# Mutating an antibody Fv against a Plasmodium ubiquitin-like domain-containing protein

The target is a ubiquitin-like domain-containing protein from Plasmodium, or possibly one domain of it: MAHFFKGSISLPMEEDKKNKNIENEEQIKILFHLPNGDIETVYENLSIEVGYLKLKLSKSLQKPYDKFNLLYNNNIMIDPLSIIDIIKAKRESIDIYVNFIE

The starting antibody Fv is: VH: QVQLVQSGAEVKKPGSSVKVSCKASGYTFDLLVISWVRQAPGQGLEWMGRIIIINDRTNYAQKFQGRVTITADKSTSTAYMELSSLRSEDTAVYYCARTDLGKPSGYALDYWGQGTTVTVSS VL: QSVLTQPPSASGTPGQRVTISCSGSSSNTGIPYINWYQQLPGTAPKLLIYDNNKRPRGVPDRFSGSKSGTSASLAISGLQSEDEADYYCAAYDYSLSAWVFGGGIKLTVL

Structure prediction before any mutation:
């Protein structure tokens, strides 16, 4: 009934059972690669969810929330996951590709 | 085909703990997010927290932080919610509900368990 | 903390159209979508509308949803006696990483 589009969810690293502190102050530099070749740079907490990241980007690009996807390592980033769920290791920066749909 | 079956009703004394189970039927358990939502008699729905099954990462509502623990056992496709230091106001029906990360259809609690009644009385 | 406000009750007559409202009372910067749940007496909630206006398979098209700014509406056309239930709006607040439910509205079919 449901189906998954191209790409799969990046599997996060196995972590301790402890609940992560939602107030994580660690930040990551995000390089958004736009379809026109431009790069938008932001700083965000590792705990930011993909959905909120999309919401902020939707406002700055004036592009509807449901008309683009975010990709990391060629995998679609899924709304309820956070950056820390998706990357395999903490880093100073990551490259996220913006893919317009429809 | 997907079902969420919860453990049976419990009667507990104040100060004790309760652990409710939620067994998911289906081979996509690792792609689920399991939320726990409670409903006190005559009251509305109250979200307690969730677990992202693939990496056991949890988020709890501030009201329950420190009293609730949500866990999962991938080998049995079962999620658990444990609420400690029970009080009479914790008397409620406790539901598990899922989001399937394998579906491209919106973030929603699209299937719910049947509910587990927990009564806290002296 | 985000709050979704619903009136406590509504009523309608069979065959009519009723509209149930849901209002946000916070900045709503993290709430792009409103979902709707129907709860029949003694049962678990059932997803009725997701992503503001989409119906899951099996939900009749006489149920429809809309959202404008911080306000959302559920419309039920051709009202039937079996529509008598509690209705909840809900949103996942991405800025809080938490589900928020409205207080619920009891719909009576007269």
């Amino acid at each position: 009934m449901a189906h998954f589009f191209k790409g799969s969810i990046s599997l996060p690293m196995e972590e301790d059972k402890k609940n992560k502190n939602i107030e994580n102050e660690e930040q990551i530099k995000i390089l958004f690669h736009l379809p026109n070749g431009d790069i938008e740079t932001v700083y965000e907490n590792l705990s930011i969810e993909v959905g909120y990241l999309k919401l902020k980007l939707s406002k700055s690009l004036q592009k509807p929330y449901d008309k683009f996807n975010l990709l990391y390592n060629n995998n679609i980033m899924i709304d309820p996951l956070s950056i820390i769920d998706i990357i395999k290791a903490k880093r100073e920066s990551i490259d996220i590709y913006v893919n317009f749909i429809e | 085909q997907v079902q969420l079956v919860q453990s049976g009703a419990e009667v507990k004394k104040p100060g004790s703990s309760v652990k409710v189970s939620c067994k998911a039927s289906g081979y996509t358990f690792d792609l689920l997010v399991i939320s726990w939502v409670r409903q006190a008699p005559g009251q509305g729905l109250e979200w307690m927290g969730r677990i992202i099954i693939i990496n056991d990462r949890t988020n709890y509502a501030q009201k329950f932080q420190g009293r609730v623990t949500i866990t999962a056992d991938k080998s049995t496709s079962t999620a658990y919610m444990e609420l400690s230091s029970l009080r009479s106001e914790d008397t409620a029906v406790y539901y598990c509900a899922r989001t399937d990360l394998g579906k491209p259809s919106g973030y929603a609690l699209d299937y719910w368990g049947q509910g587990t009644t927990v009564t806290v009385s002296s | 903390q985000s709050v979704l406000t619903q009136p406590p009750s509504a009523s309608g007559t069979p065959g009519q159209r009723v509209t149930i409202s849901c209002s946000g009372s916070s900045s709503n910067t993290g709430i792009p979508y409103i979902n709707w749940y129907q709860q029949l007496p003694g049962t678990a909630p059932k997803l009725l509308i997701y992503d503001n206006n989409k119906r899951p398979r099996g939900v009749p098209d006489r149920f429809s949803g809309s959202k404008s700014g911080t306000s959302a509406s559920l419309a039920i056309s051709g009202l039937q006696s079996e529509d008598e239930a509690d209705y909840y709006c809900a949103a996942y607040d991405y800025s809080l990483s938490a589900w928020v439910f409205g207080g619920g509205i009891k719909l009576t079919v007269l």

Residues are numbered sequentially along each chain. All structures are computed, and each outcome comes from comparing predicted interfaces, with nothing measured in the laboratory.

The site combines acidic residues with nonpolar surface. Target E49, in a loop, forms a salt bridge with heavy-chain R50 and hydrogen bonds with light-chain Y92 and S97. Target D85, in a helix, pairs with heavy-chain N55 and R57. CDR-H3 covers target loop residues P80 and L81, while the light chain rests against target G51, Y52 and L55 in a helix and Y65 in a loop.

1. The first mutant combines heavy-chain N55S and light-chain Y92F, replacing side chains that hydrogen-bond to target D85 and E49, respectively. Predicted affinity increases, and both mutations are carried forward. The new residues only graze those acids, but the Fv shifts and heavy-chain Y107 gains contact with target I78 and D79. Better packing on this loop may outweigh the lost hydrogen bonds, though neither mutation can be credited alone.

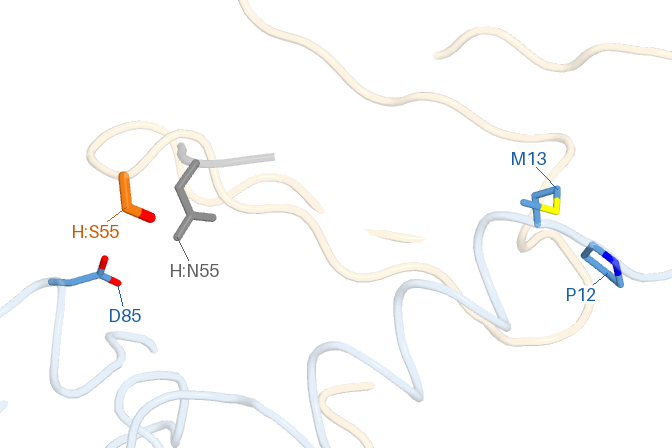
Heavy-chain N55S near target P12, M13 and D85, with the old side chain gray, the new one orange and target residues blue. Each close-up shows one of several predicted models, with close polar atoms joined by dashes; the description keeps to bonds found in a majority of the models.

2. Heavy-chain R57T replaces an arginine that now only skims target S47, S82, I84 and D85. Light-chain Y94V removes a ring that lies against target G51, Y52 and Y65 and hydrogen-bonds to the last. The predicted loss is large, and the Fv cannot be placed reliably. Both replacements are short and branched, so they may fail to reach the target.

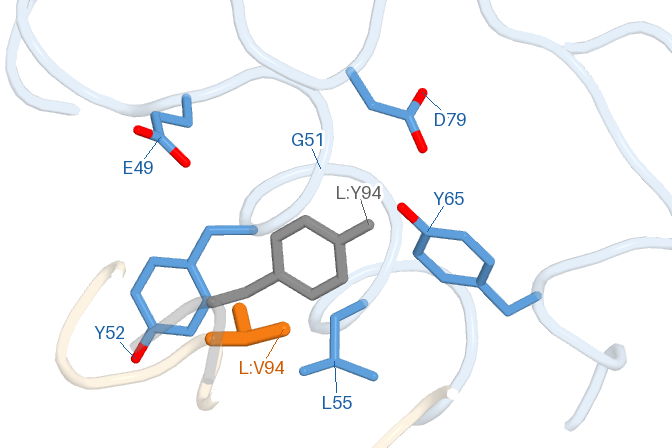
Light-chain Y94V, laid onto the earlier design's pose, with target G51, Y52, Y65 and D79.

3. Heavy-chain R50Y changes the salt-bridge partner of target E49, and heavy-chain S55K lengthens a residue at the fringe of target D85. The calculation strongly disfavors the pair and yields no trustworthy pose. Tyrosine cannot replace arginine's charge, a plausible cause, although lysine may also fit poorly despite the nearby acid.

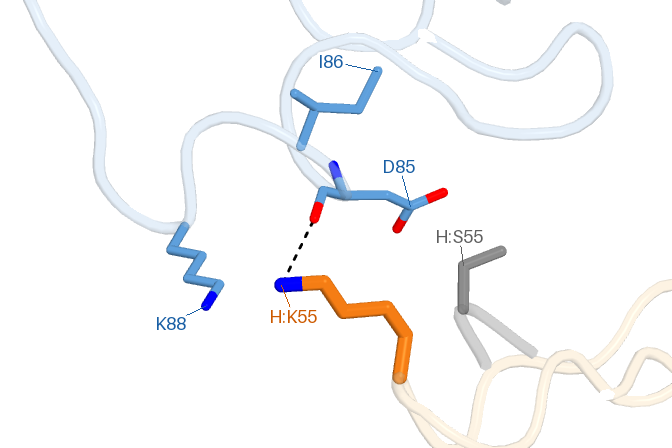
Heavy-chain S55K with target D85, I86 and K88.

4. In CDR-L1, light-chain T29I alters a residue that brushes target K59, and light-chain Y33G removes a ring resting on target Y65 and D66. Predicted affinity decreases sharply, leaving the new contacts uncertain. Glycine offers no side chain for packing and adds flexibility, and either could unsettle this loop.

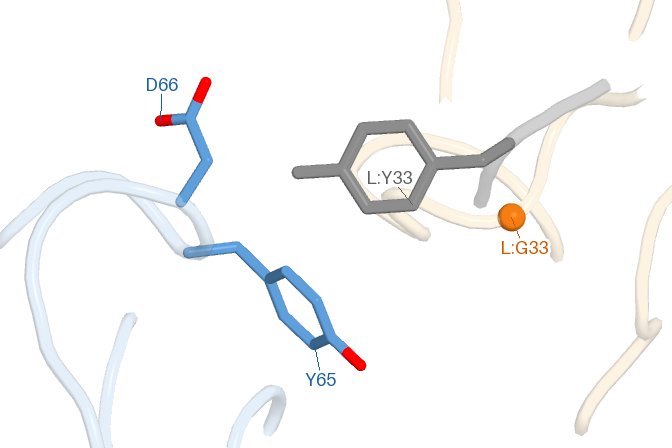
Light-chain Y33G with target Y65 and D66.

5. Light-chain T29W puts a bulky ring near target K59, while light-chain Y94N replaces the tyrosine against target G51, Y52 and Y65. This mutant is computed to be highly unfavorable, and no dependable arrangement emerges. Asparagine can hydrogen-bond but probably cannot stand in for a broad aromatic face. The tryptophan may add a cost of its own.

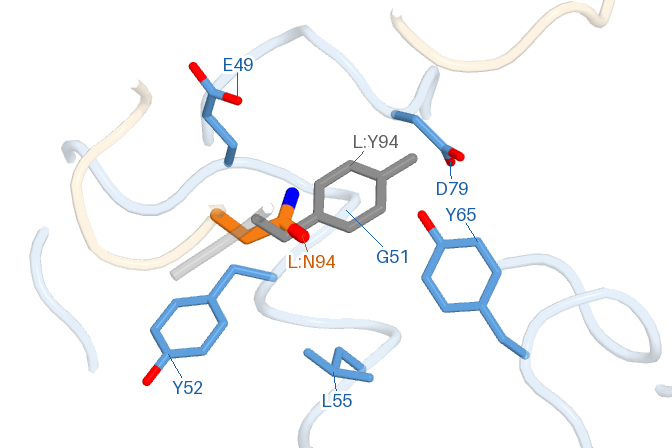
Light-chain Y94N with target G51, Y52, Y65 and D79.

6. Heavy-chain R57I removes the positive charge near target S82 and D85, and light-chain S97G removes a hydroxyl bonded to target E49. A large predicted loss follows, with the binding mode unresolved. Taking polar partners from both acids at once may be more than this interface tolerates.

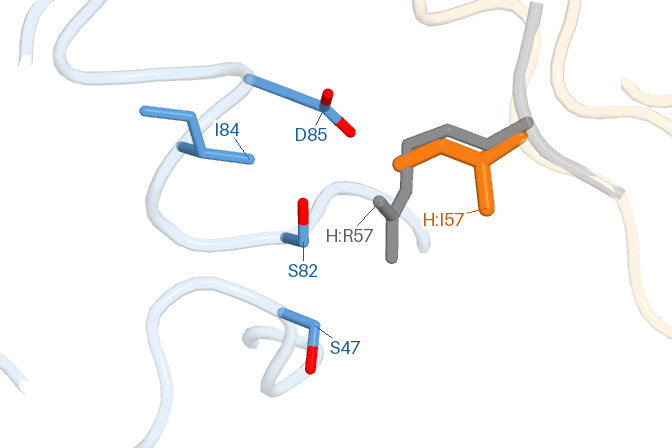
Heavy-chain R57I, laid onto the earlier design's pose, with target S47, S82, I84 and D85.

7. Heavy-chain R57I, at the edge of target D85, now accompanies heavy-chain V33I, at a position with no persistent target contact. Predicted affinity falls steeply, and the model settles on no reliable pose. The arginine is a suspect because its replacement is shared with mutant 6, but the larger isoleucine in CDR-H1 could also crowd its neighbors.

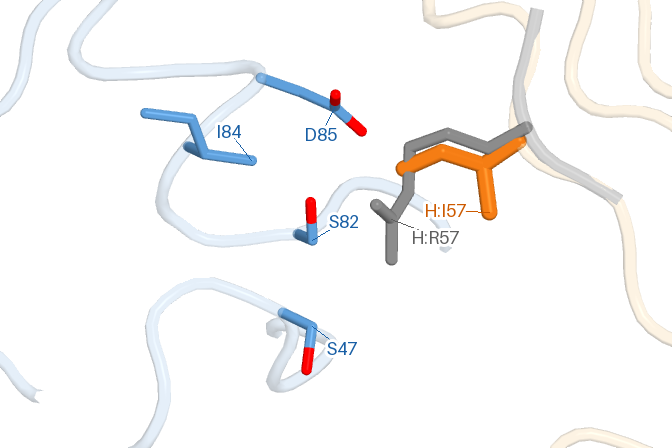
Heavy-chain R57I beside target S47, S82, I84 and D85, with the mutant overlaid on the earlier design's pose.

8. Heavy-chain R57T and light-chain Y94V again remove the arginine near target D85 and the ring against target Y52. Light-chain P32F joins them, replacing a proline that lightly touches target Y65. The combination is strongly disfavored by the calculation, and its contacts cannot be read with confidence. An added ring in CDR-L1 does not rescue the mutations of mutant 2.

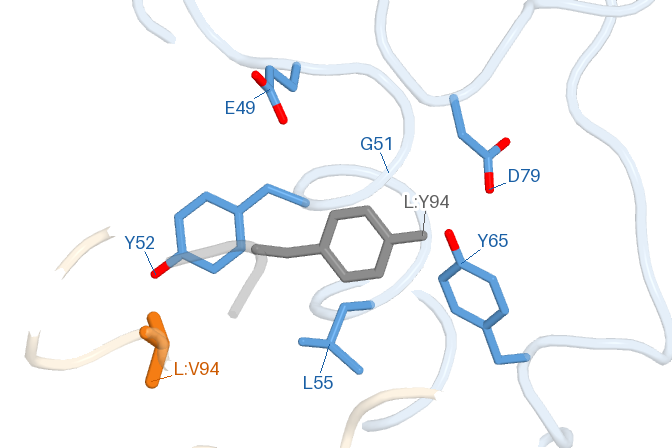
Light-chain Y94V, overlaid on the earlier design's pose, near target G51, Y52, L55 and Y65.

9. Heavy-chain R57I, light-chain T29I and light-chain Y94V put aliphatic side chains at positions facing target D85, K59 and Y52, respectively. The result is a large predicted loss with no credible pose. Hydrophobicity alone seems a poor substitute for the reach and polar groups of the original residues, though the individual effects cannot be separated.

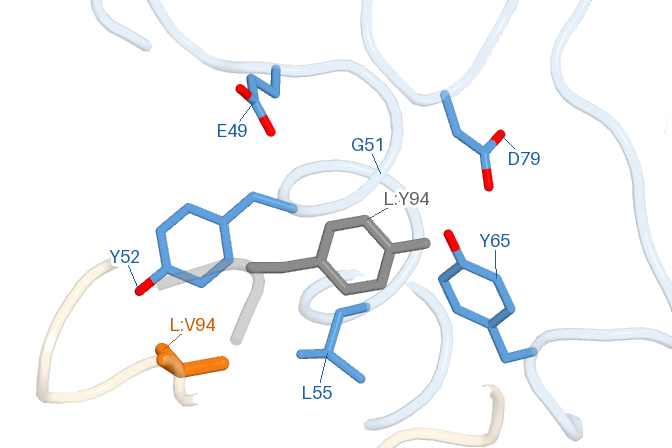
Light-chain Y94V with target E49, G51, Y52 and Y65, shown in the earlier design's pose.

10. Heavy-chain Y107M replaces the ring lying on target I78, D79 and P80, and light-chain S95T adds a methyl group to a residue touching target Y52. The calculation favors this mutant, which becomes the best design so far. The methionine retains target D79 and P80, and the threonine retains target Y52. As the pose shifts, heavy-chain V33 and I52 close on target P80, and light-chain Y94 hydrogen-bonds to target D79. A slimmer, flexible methionine may let the target loop sit more snugly.

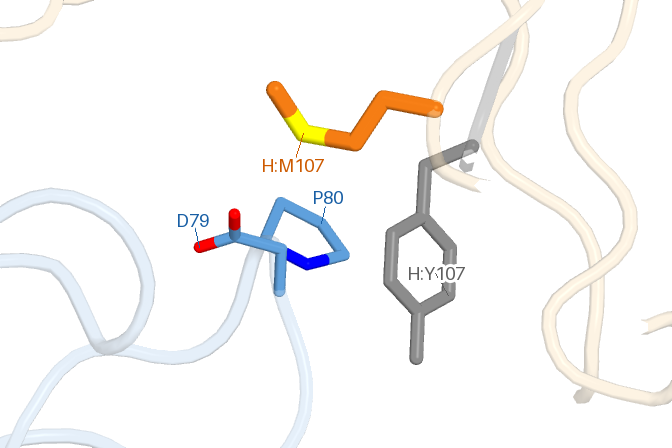
Heavy-chain Y107M with target D79 and P80, the old binder laid onto the new pose.

11. Heavy-chain T28L changes a residue with no lasting target contact, and light-chain T29E changes one that grazes target K59. Light-chain Y94A truncates the tyrosine now spanning target E49, G51, Y52 and D79. Predicted affinity decreases greatly. The glutamate forms a salt bridge with target K59, and CDR-L1 gains packing against target Y65 and D66. However, the alanine reaches only target Y52, and the shifted Fv loses packing at target D85 and E49. The new salt bridge apparently cannot make up for the missing ring.

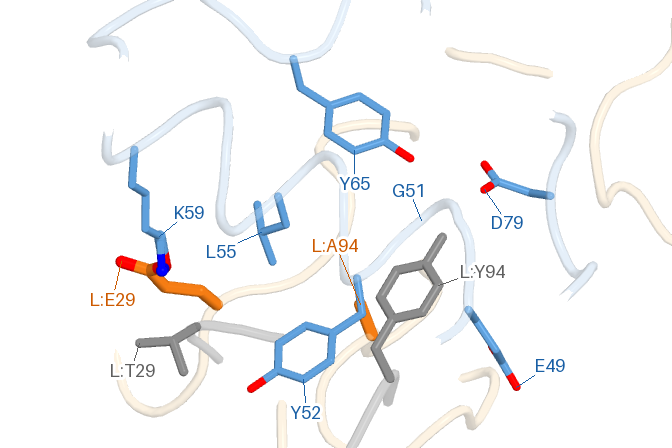
Light-chain Y94A and T29E with target E49, G51, Y52, K59 and D79.

12. Heavy-chain N59H and light-chain G30S alter residues in marginal contact with target E49 and L55, respectively. Predicted affinity is essentially unchanged, so neither is kept. The pose moves, the histidine remains peripheral, and the serine meets target Y52. An extra contact at the rim need not improve the interface as a whole.

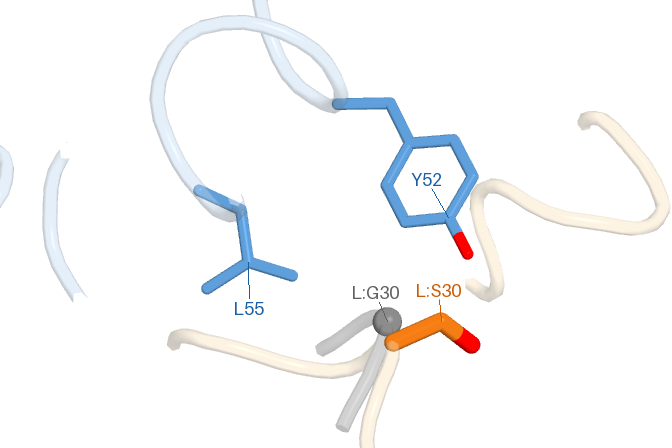
Light-chain G30S with target Y52 and L55.

13. Three heavy-chain mutations come together: I54T at a contact with target L11 and M13, S55N at a serine now packed against and hydrogen-bonded to target D85, and L101V at a contact with target P80. They are computed to be unfavorable. The asparagine keeps the hydrogen bond and the valine keeps its contact, but the threonine loses both nonpolar partners. Heavy-chain I52 also leaves target P80, and light-chain Y94 leaves target D79. Thinner packing in several places is the likely cost.

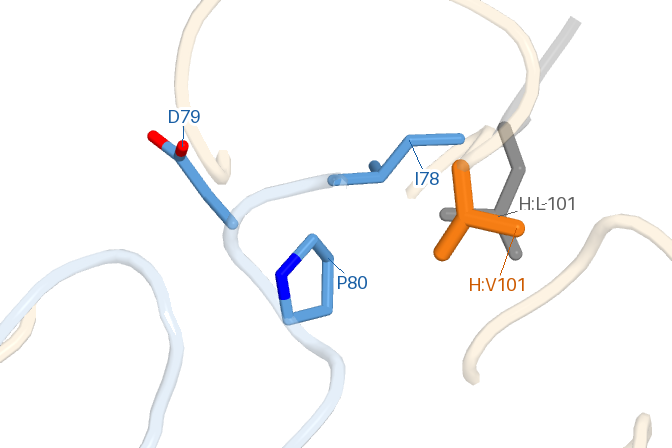
Heavy-chain L101V with target I78, D79 and P80.

14. Heavy-chain R57T removes an arginine that now hydrogen-bonds to target S82 and forms a salt bridge with target D85. Light-chain T29E replaces the threonine bordering target K59. The pair brings a predicted loss. In the altered pose, the new threonine hardly reaches target D85, and the glutamate only skims target Y52, L55 and K59. The mutant seems to give up one salt bridge without gaining the one seen in mutant 11.

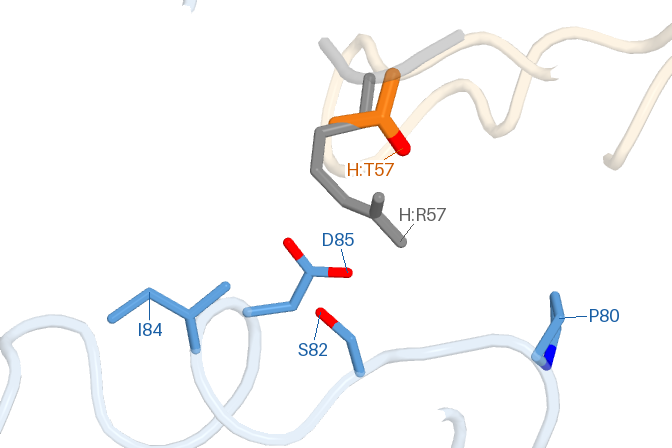
Heavy-chain R57T with target P80, S82, I84 and D85.

15. Heavy-chain G102R enlarges a residue just touching target I9. Heavy-chain M107Y and light-chain T95S restore the starting residues at contacts with target D79 and P80, and with target Y52, respectively. Predicted affinity decreases. Neither the arginine nor the serine holds a steady contact. The tyrosine lies against target E49, D79 and P80, hydrogen-bonding to the first and to the backbone of the second. Yet the Fv shifts, separating heavy-chain I52 from target P80 and light-chain Y94 from target D79, and these losses may outweigh the new bonds.

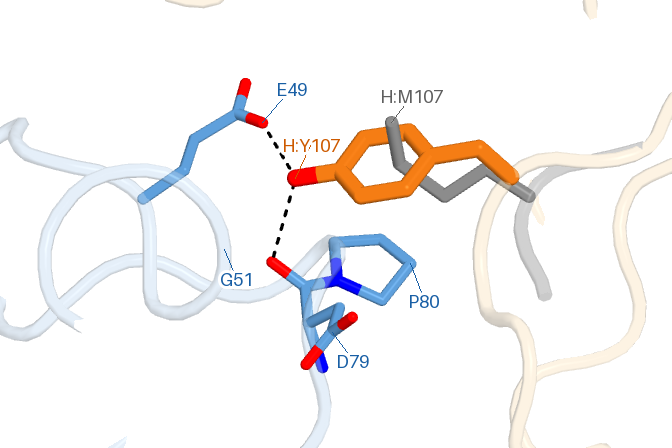
Heavy-chain M107Y with target E49, G51, D79 and P80, the old binder laid onto the new pose.

16. Heavy-chain K103I changes a CDR-H3 residue with no stable target contact, light-chain I31P changes one that brushes target L55, and light-chain T95S trims one touching target Y52. The outcome is a predicted gain, and all three are carried forward. The proline now rests on target Y65, while the isoleucine and serine make no steady contact, and heavy-chain L101 leaves target P80 as the pose adjusts. Proline may stiffen CDR-L1 in a useful shape, but the contacts do not fully explain the gain.

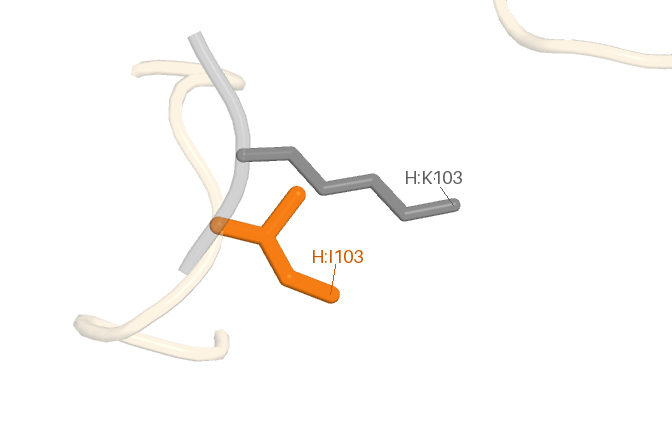
Heavy-chain K103I, with no target residue close enough to be drawn.

17. Heavy-chain G102R, at a position now out of regular contact, is paired with heavy-chain M107Y, which replaces the methionine on target D79 and P80. Against the best design so far, the pair is disfavored by the calculation. The arginine reaches target I9, the tyrosine repeats its hydrogen bonds from mutant 15, and heavy-chain L101 returns to target P80. However, heavy-chain V33, R50 and I52 all lose that proline. The bulkier ring may hold the target loop away from them, although its effect is not separated from the arginine's.

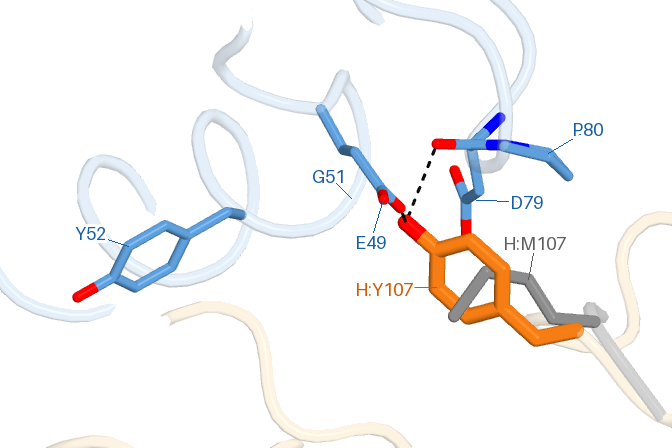
Heavy-chain M107Y near target E49, Y52, D79 and P80, with the old binder overlaid on the new pose.

The best design overall is mutant 16, which differs from the start by heavy-chain N55S, K103I and Y107M and light-chain I31P and Y92F. Its predicted gain over the start is large, and its interface is modelled with moderate confidence.

Its sequence is: VH: QVQLVQSGAEVKKPGSSVKVSCKASGYTFDLLVISWVRQAPGQGLEWMGRIIIISDRTNYAQKFQGRVTITADKSTSTAYMELSSLRSEDTAVYYCARTDLGIPSGMALDYWGQGTTVTVSS VL: QSVLTQPPSASGTPGQRVTISCSGSSSNTGPPYINWYQQLPGTAPKLLIYDNNKRPRGVPDRFSGSKSGTSASLAISGLQSEDEADYYCAAFDYSLSAWVFGGGIKLTVL

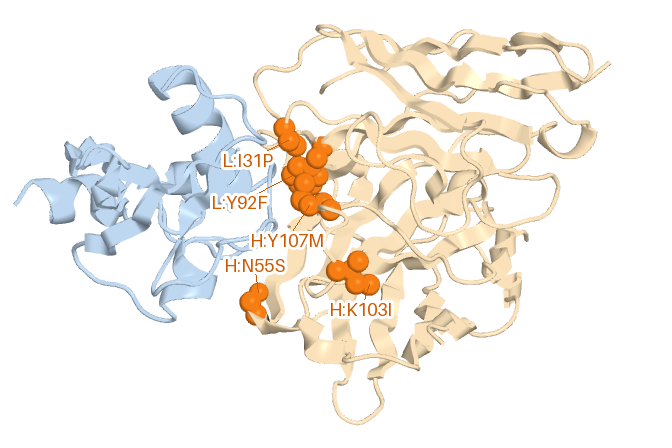
The final complex, with the target pale blue, the binder pale orange and side chains that differ from the start as orange spheres.

The predictions favor a binder that gives both target E49 and D85 a positive charge and a small hydrogen-bond donor. Heavy-chain R50 and light-chain S97 serve target E49, with light-chain F92 packed alongside. Heavy-chain R57 and S55 serve target D85, and the arginine also bonds to target S82. Around target P80, the favored arrangement is close aliphatic packing from heavy-chain V33, I52 and a flexible M107, with heavy-chain L101 on target I78.

On the light-chain side, the predictions favor Y94, which spans target E49, G51 and Y52 and hydrogen-bonds to target D79, together with the rings of light-chain P31, P32 and Y33 around target Y65. They disfavor every mutant that shrinks light-chain Y94 or Y33 or replaces heavy-chain R50 or R57, although each of those changes comes with other mutations. They also disfavor adding hydrogen bonds or a peripheral salt bridge at the expense of packing around target D79 and P80.